Biochemist: The target is the FMN-binding protein of Oenococcus oeni: AQAGNHKTIKIDNTAKLQNGTYKLAEKNYDHGYRIVFSITVANGKLTKSNFDYVNKKGKSKTDDAAYEKAMKKANGVGPKEYIPKLNEELIKAYGSKEPSAVVDTVSGATESSNLFVIYAQQLIDRAQAGNHKT

The starting nanobody, numbered sequentially along its chain, is: EVQLLESGGGLVQPGGSLRLSCAASGRFFSILKMAWFRQAPGKERELVSEIKLNGGTNYADSVKGRFTISRDNSKNTLYLQMNSLKPEDTAVYYCNAKRVLTDINDDYWGQGTLVTVSS

Predicted complex (target, then binder):
């Protein structure tokens, strides 16, 4: 049964996504990590979604075994689970006949799911406009 | 370009309440970290409260429990509910927006709204 944990990304079904890679990154680190996020469009279709948290050395939060263990104990899910799931959800939702893509948020990772949707909307807007900047 | 316009300031008695608003123009309100600052006569501008994209809030110790920051992304508006006002809250209150991403100019200020708490 589906919980009420959906967020919606607006997609203009009358506008084609423009080929290219669209990127964003946060300025500031929080607890040693910042969000980086890119999407890739090929042949008018979304083919890659790369949301992640990286430290100052560029290492993914998914490689942080201590963080994974602590978060799983506290929340039931860690970065190795929720980060790939969010990226997969965006790819799965793309191409819907609906005017929007519905992304299931990940239970136990609500803050990251919310930021994912906000930033994904920014990247989709850029892809629809062909704008590699904000 | 982001433009910020504060409103809701005025004269109020100690113990009273005011609600400040900050209307933002431009796109991308949802990716801005928003804050309220204040500057009392003869003092440096100080952070009052801030609200992150994820909804997390932070307050100066002097206002905790009395002030509440909130945002409405559908109206591109930031709010500050100020309760139990004291004379030391008298200041010009400024809205501040910082973009959180690396590829944009990241610091915008309103012109301020005056709050006077006096008998």
């Amino acid at each position: 049964a589906q919980a009420g944990n959906h967020k919606t990304i607006k997609i203009d079904n009358t506008a084609k996504l423009q080929n290219g890679t669209y990127k964003l990154a946060e300025k500031n680190y929080d607890h040693g990590y910042r969000i980086v996020f890119s999407i890739t469009v090929a042949n008018g279709k979304l083919t890659k979604s790369n949301f992640d948290y990286v430290n100052k050395k560029g290492k993914s939060k998914t490689d942080d075994a201590a963080y994974e263990k602590a978060m799983k104990k506290a929340n039931g899910v860690g970065p190795k689970e929720y980060i790939p799931k969010l990226n997969e959800e965006l790819i799965k939702a793309y191409g819907s006949k609906e005017p929007s893509a519905v992304v299931d948020t990940v239970s136990g990772a609500t803050e990251s799911s919310n930021l994912f949707v906000i930033y994904a909307q920014q990247l989709i807007d850029r892809a629809q406009a062909g704008n590699h900047k904000t | 370009e982001v433009q910020l316009l504060e409103s809701g300031g005025g004269l109020v008695q100690p113990g009273g309440s005011l609600r400040l608003s900050c209307a933002a123009s431009g796109r991308f309100f949802s990716i801005l970290k928003m804050a309220w600052f204040r500057q009392a006569p003869g003092k440096e501008r100080e952070l009052v409260s801030e609200i992150k994209l994820n909804g997390g809030t932070n307050y100066a110790d002097s206002v905790k429990g009395r002030f509440t920051i909130s945002r409405d992304n559908s109206k591109n508006t930031l709010y500050l509910q100020m309760n139990s006002l004291k004379p030391e809250d008298t200041a010009v209150y400024y809205c501040n927006a910082k973009r959180v991403l690396t590829d944009i100019n990241d610091d915008y200020w309103g012109q301020g709204t005056l709050v006077t708490v006096s008998s």

Structural biologist: Every structure and outcome here is computed, not measured.

Biochemist: The first step makes L101I and T102V in CDR3. Is that predicted to at least match the starting design?

Structural biologist: No, it falls short. Leu101 lies against the target's Leu24, Glu26 and Tyr119, while Thr102 pairs backbones with target Ala25. The variant cannot be placed reliably, so contacts don't explain the drop.

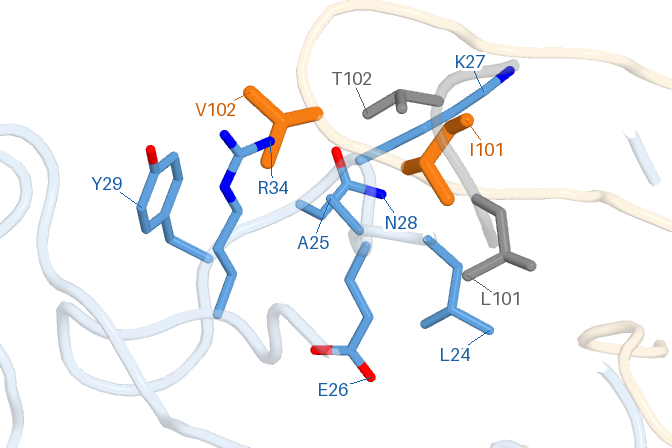
L101I and T102V laid onto the earlier pose near target Leu24, Ala25 and Lys27, with old side chains gray, new ones orange and target residues blue. Only one of the repeated predictions is pictured each time, with dashes for its possible hydrogen bonds; the discussion ignores those that don't recur across predictions.

Biochemist: With I31R in CDR1 and N54S in CDR2, is binding expected to be worse?

Structural biologist: No, far better. Arg31 keeps isoleucine's contact with target Gln122 and adds a salt bridge to Asp125 on the same helix. Asn54 only grazes target Glu111, whereas the smaller Ser54 nestles against Glu111 and Leu115 and makes a backbone hydrogen bond with Asn114. The pose shifts, and either change could be responsible. This becomes the running best.

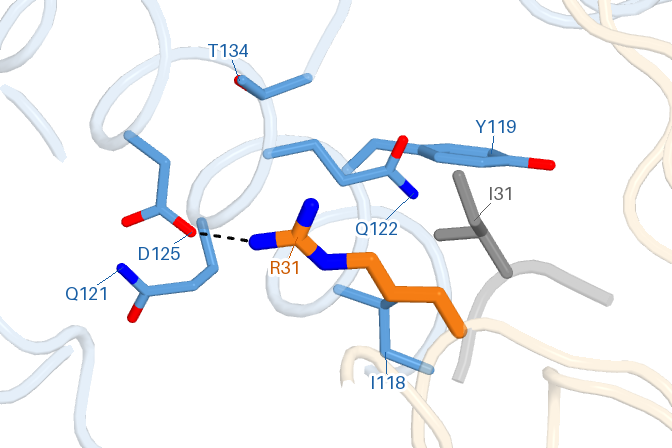
I31R beside target Gln122 and Asp125.

Biochemist: What do L101Y and T102S do to predicted binding?

Structural biologist: It becomes much weaker, with no dependable pose. Leu101 rests on the target's Ala25, Glu26 and Tyr119, where tyrosine may be too bulky. Serine also lacks a methyl group that may help Thr102 sit against target Ala25 and Lys27.

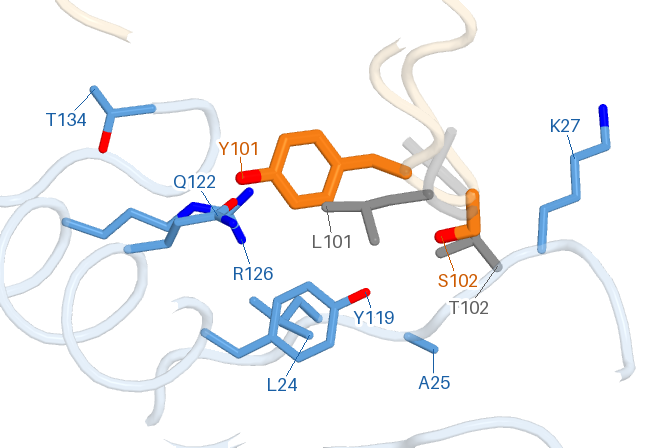
L101Y and T102S laid onto the earlier pose near target Ala25, Lys27 and Tyr119.

Biochemist: Do F28M and L53R leave modelled binding better or worse?

Structural biologist: Far worse, and the pose is uncertain. Phe28 in CDR1 only brushes target Asp125, but Leu53 in CDR2 covers the target helix's Leu115, Ile118 and Tyr119. Putting a charge on that hydrophobic patch is the likelier problem.

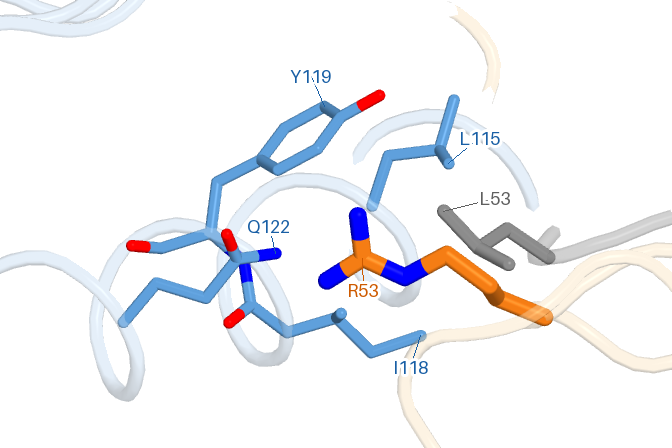
L53R laid onto the earlier pose near target Leu115, Ile118 and Tyr119.

Biochemist: Do R31Q and I104P affect predicted binding?

Structural biologist: They seem to: it weakens sharply, leaving no trustworthy pose. Neutral glutamine cannot replace Arg31's salt bridge to target Asp125. Ile104 hardly reaches target Arg126, but proline could distort CDR3.

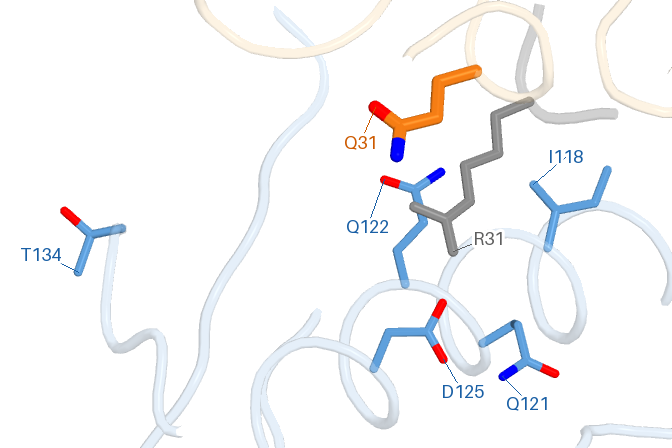
R31Q near target Gln122 and Asp125.

Biochemist: Is the S54K, T102W variant expected to do at least as well as the running best?

Structural biologist: No, it falls far short. Lys54 has none of serine's steady contact with the target helix. Residue 102 gives up its backbone pairing with target Ala25, and the tryptophan meets target Tyr67, Ala70, Met71, Ala74 and Asn75 in a different pose. The larger side chains may not fit the original site.

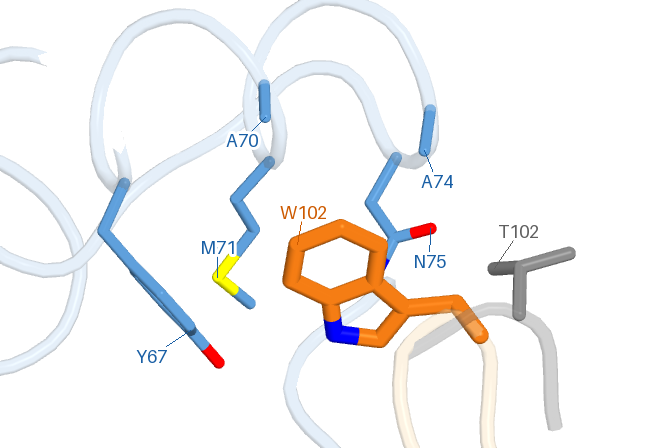
T102W, with the old binder laid onto the new pose, near target Tyr67, Met71 and Ala74.

Biochemist: Will R31N with I104S bind worse in the model?

Structural biologist: Yes, much worse. Asn31 hydrogen-bonds to target Gln122, but the bridge to Asp125 goes, as does Ser54's bond to target Asn114. Binder residues 99, 100 and 104 gain backbone hydrogen bonds with target Lys27, which apparently don't compensate.

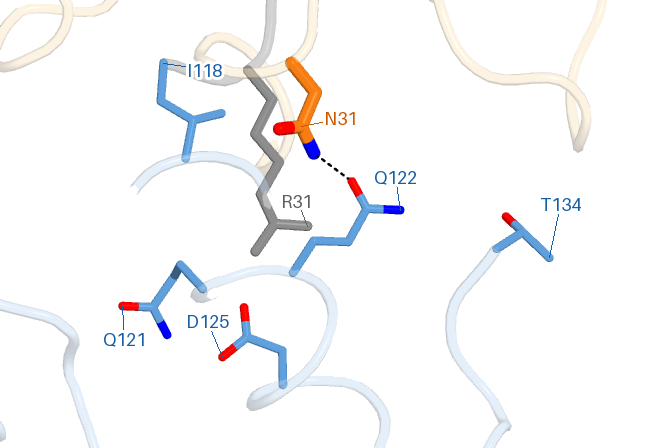
R31N beside target Gln122 and Asp125.

Biochemist: What is the computed consequence of S30F and V100I?

Structural biologist: Binding becomes far weaker. Ser30 in CDR1 skims target Ile118, and Val100 in CDR3 leans on target Lys27. Both changes add bulk, so crowding is possible, but there is no reliable pose to show it.

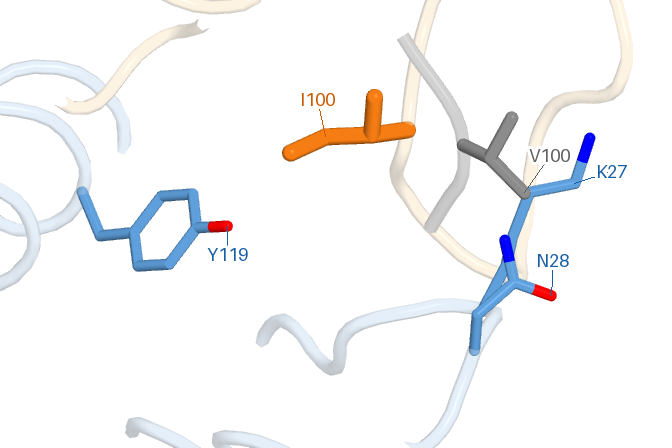
V100I near target Lys27 and Tyr119.

Biochemist: Are R31G and S54T predicted to be better or worse?

Structural biologist: Much worse, with no settled pose. Glycine removes the side chain that reaches target Gln122 and Asp125. Threonine adds a methyl where Ser54 already sits close to target Glu111 and Leu115. Either could hurt.

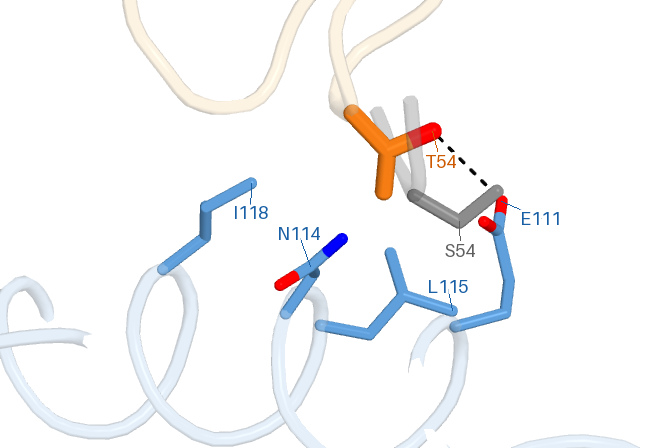
S54T near target Glu111, Asn114 and Leu115.

Biochemist: Do R31T and L53V alter modelled binding?

Structural biologist: Yes, it weakens greatly, and the pose shifts. Thr31 touches target Tyr119 in place of Gln122 and Asp125. The shorter Val53 keeps target Leu115 and Ile118 but loses Tyr119. New CDR3 hydrogen bonds to target Lys27 apparently cannot offset the lost bridge and thinner packing.

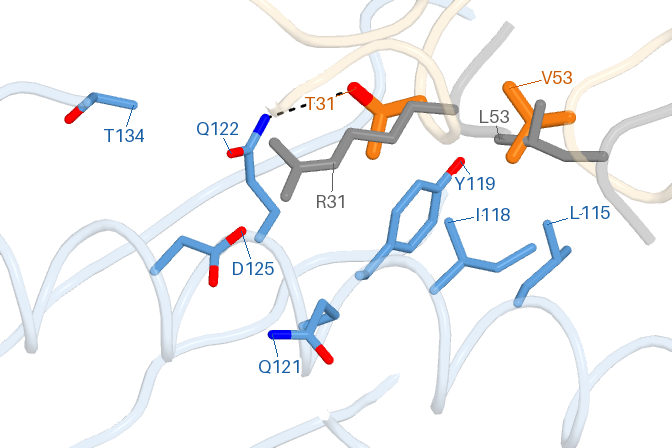
R31T and L53V near target Ile118, Tyr119 and Asp125.

Biochemist: Do G56A and R99V match the running best in the predictions?

Structural biologist: No, they fall well below it, without a credible pose. Gly56 in CDR2 only grazes target Glu111, and Arg99 in CDR3 has just faint contact with target Gln122 and Thr134. Such marginal contacts don't explain the loss.

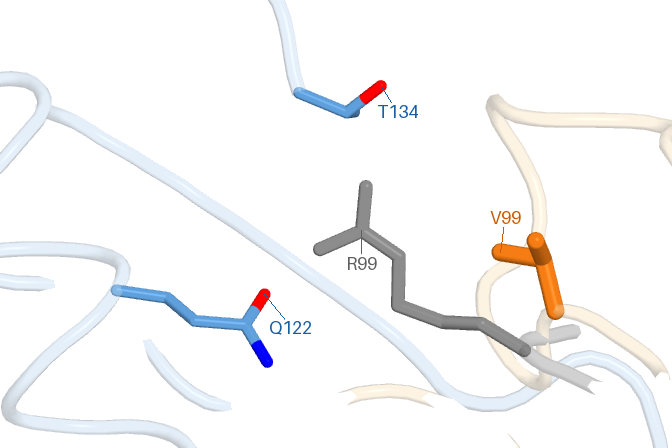
R99V near target Gln122 and Thr134.

Biochemist: Is the G56R, T102V variant expected to bind worse?

Structural biologist: No, better. Where glycine offers almost nothing, Arg56 forms a salt bridge with Asp30 in a target loop. Val102, shaped like threonine, keeps the backbone pairing with target Ala25 and the contact with Lys27. Binder residues 99, 100 and 104 gain backbone hydrogen bonds with Lys27, although Ser54 loses its bond to target Asn114. The new bridge plausibly drives the gain, but is not tested alone. Both changes join the running best.

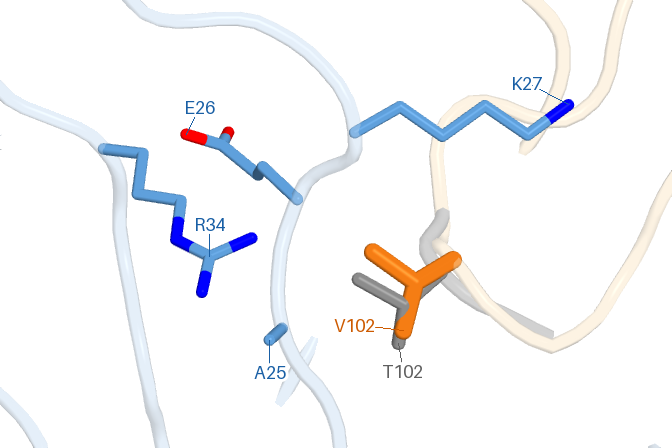
T102V beside target Ala25 and Lys27.

Biochemist: What happens to predicted binding with L53A and V100Y?

Structural biologist: It becomes far weaker, and the binder has no clear placement. Alanine is probably too short to cover target Ile118 and Tyr119 as Leu53 does. Val100 pairs backbones with target Lys27 and touches Tyr119, where an aromatic ring may not fit.

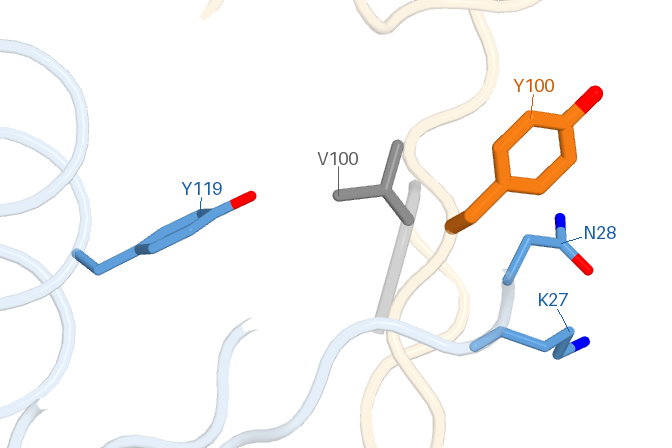
V100Y near target Lys27 and Tyr119.

Biochemist: Do L101K and I104E come out better or worse in the model?

Structural biologist: Far worse, with the pose unresolved. Lysine brings a charge to where Leu101 meets the target's hydrophobic Leu24 and Tyr119, which is probably costly. Ile104 holds target Lys27 through a backbone hydrogen bond, so glutamate's part is harder to judge.

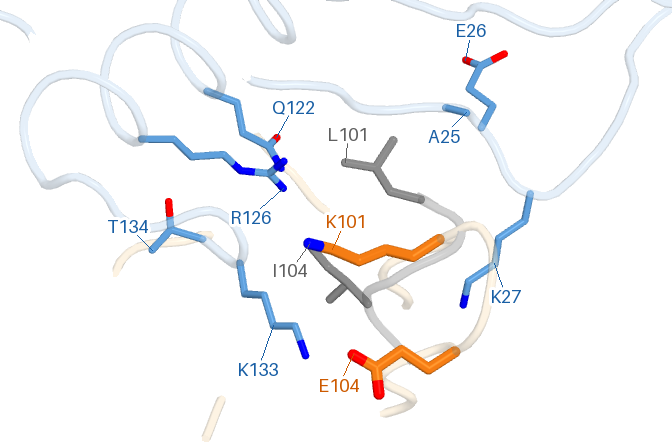
L101K and I104E laid onto the earlier pose near target Glu26, Lys27 and Arg126.

Biochemist: Do K52N and L101I have a predicted effect?

Structural biologist: They seem to: binding improves. Ile101 keeps target Leu24 and Tyr119 and trades Glu26 for Ala25. Residue 52 in CDR2 stays peripheral, brushing target Glu111 instead of Asp30, but Arg56 gains a second salt bridge, to Glu111. Removing the nearby lysine's charge may allow that, though the changes aren't separated. Both enter the running best. It now includes L101I and T102V, the pair that loses in the first step, so their effect appears to depend on the surrounding sequence.

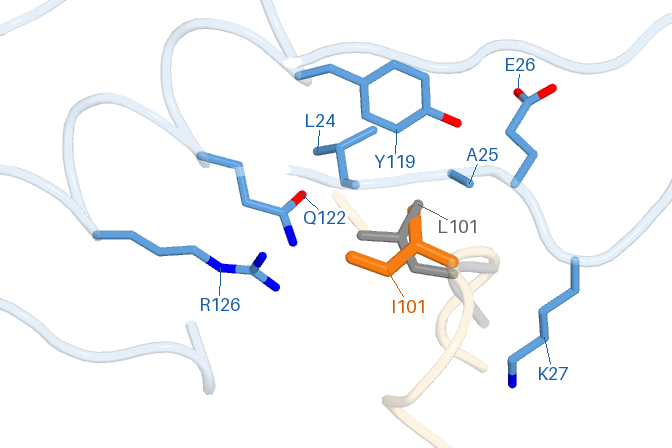
L101I beside target Leu24, Ala25 and Tyr119.

Biochemist: Is R31I with L53N predicted to be at least as good as the running best?

Structural biologist: No, it falls far short. Ile31 touches target Tyr119 and Gln122 but cannot bridge to Asp125. Asn53 swaps leucine's hydrophobic contact with target Ile118 and Tyr119 for a hydrogen bond to Tyr119, probably a poor exchange. Arg99 and Ile104 also lose hydrogen bonds to target Thr134 and Lys27, respectively.

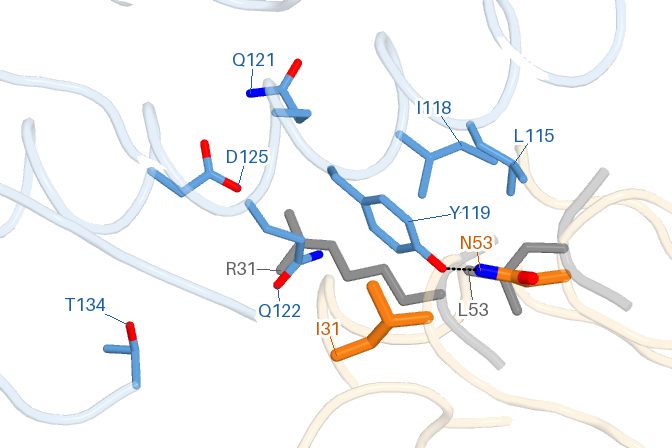
R31I and L53N near target Ile118, Tyr119 and Asp125.

Biochemist: Which design is best overall?

Structural biologist: The one carrying I31R, K52N, N54S, G56R, L101I and T102V. It is predicted to bind far better than the start, with a confidently modelled interface. Its sequence is: EVQLLESGGGLVQPGGSLRLSCAASGRFFSRLKMAWFRQAPGKERELVSEINLSGRTNYADSVKGRFTISRDNSKNTLYLQMNSLKPEDTAVYYCNAKRVIVDINDDYWGQGTLVTVSS

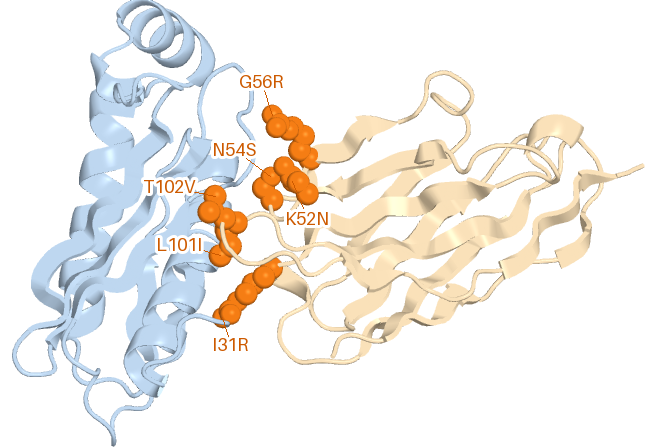
The whole final complex, with the target pale blue, the binder pale orange and side chains that differ from the start as orange spheres.

Biochemist: So what does this target want from a binder?

Structural biologist: The predictions favor positive charges that reach its acidic residues: Arg31 for target Asp125, and Arg56 for target Asp30 and Glu111. Between them, they favor Leu53 on the target's hydrophobic Ile118 and Tyr119, and a small Ser54 against its Glu111 and Leu115. In CDR3, they favor compact aliphatic side chains, Val100, Ile101 and Val102, with the backbone hydrogen-bonded to target Ala25 and Lys27, and Ile101 covering target Leu24 and Tyr119.

They argue against giving up Arg31, shortening Leu53 or making it polar or charged, enlarging Ser54 or Val100, charging position 101, and putting aromatic rings at 100 to 102. Every step pairs two changes, so each of these preferences remains an inference.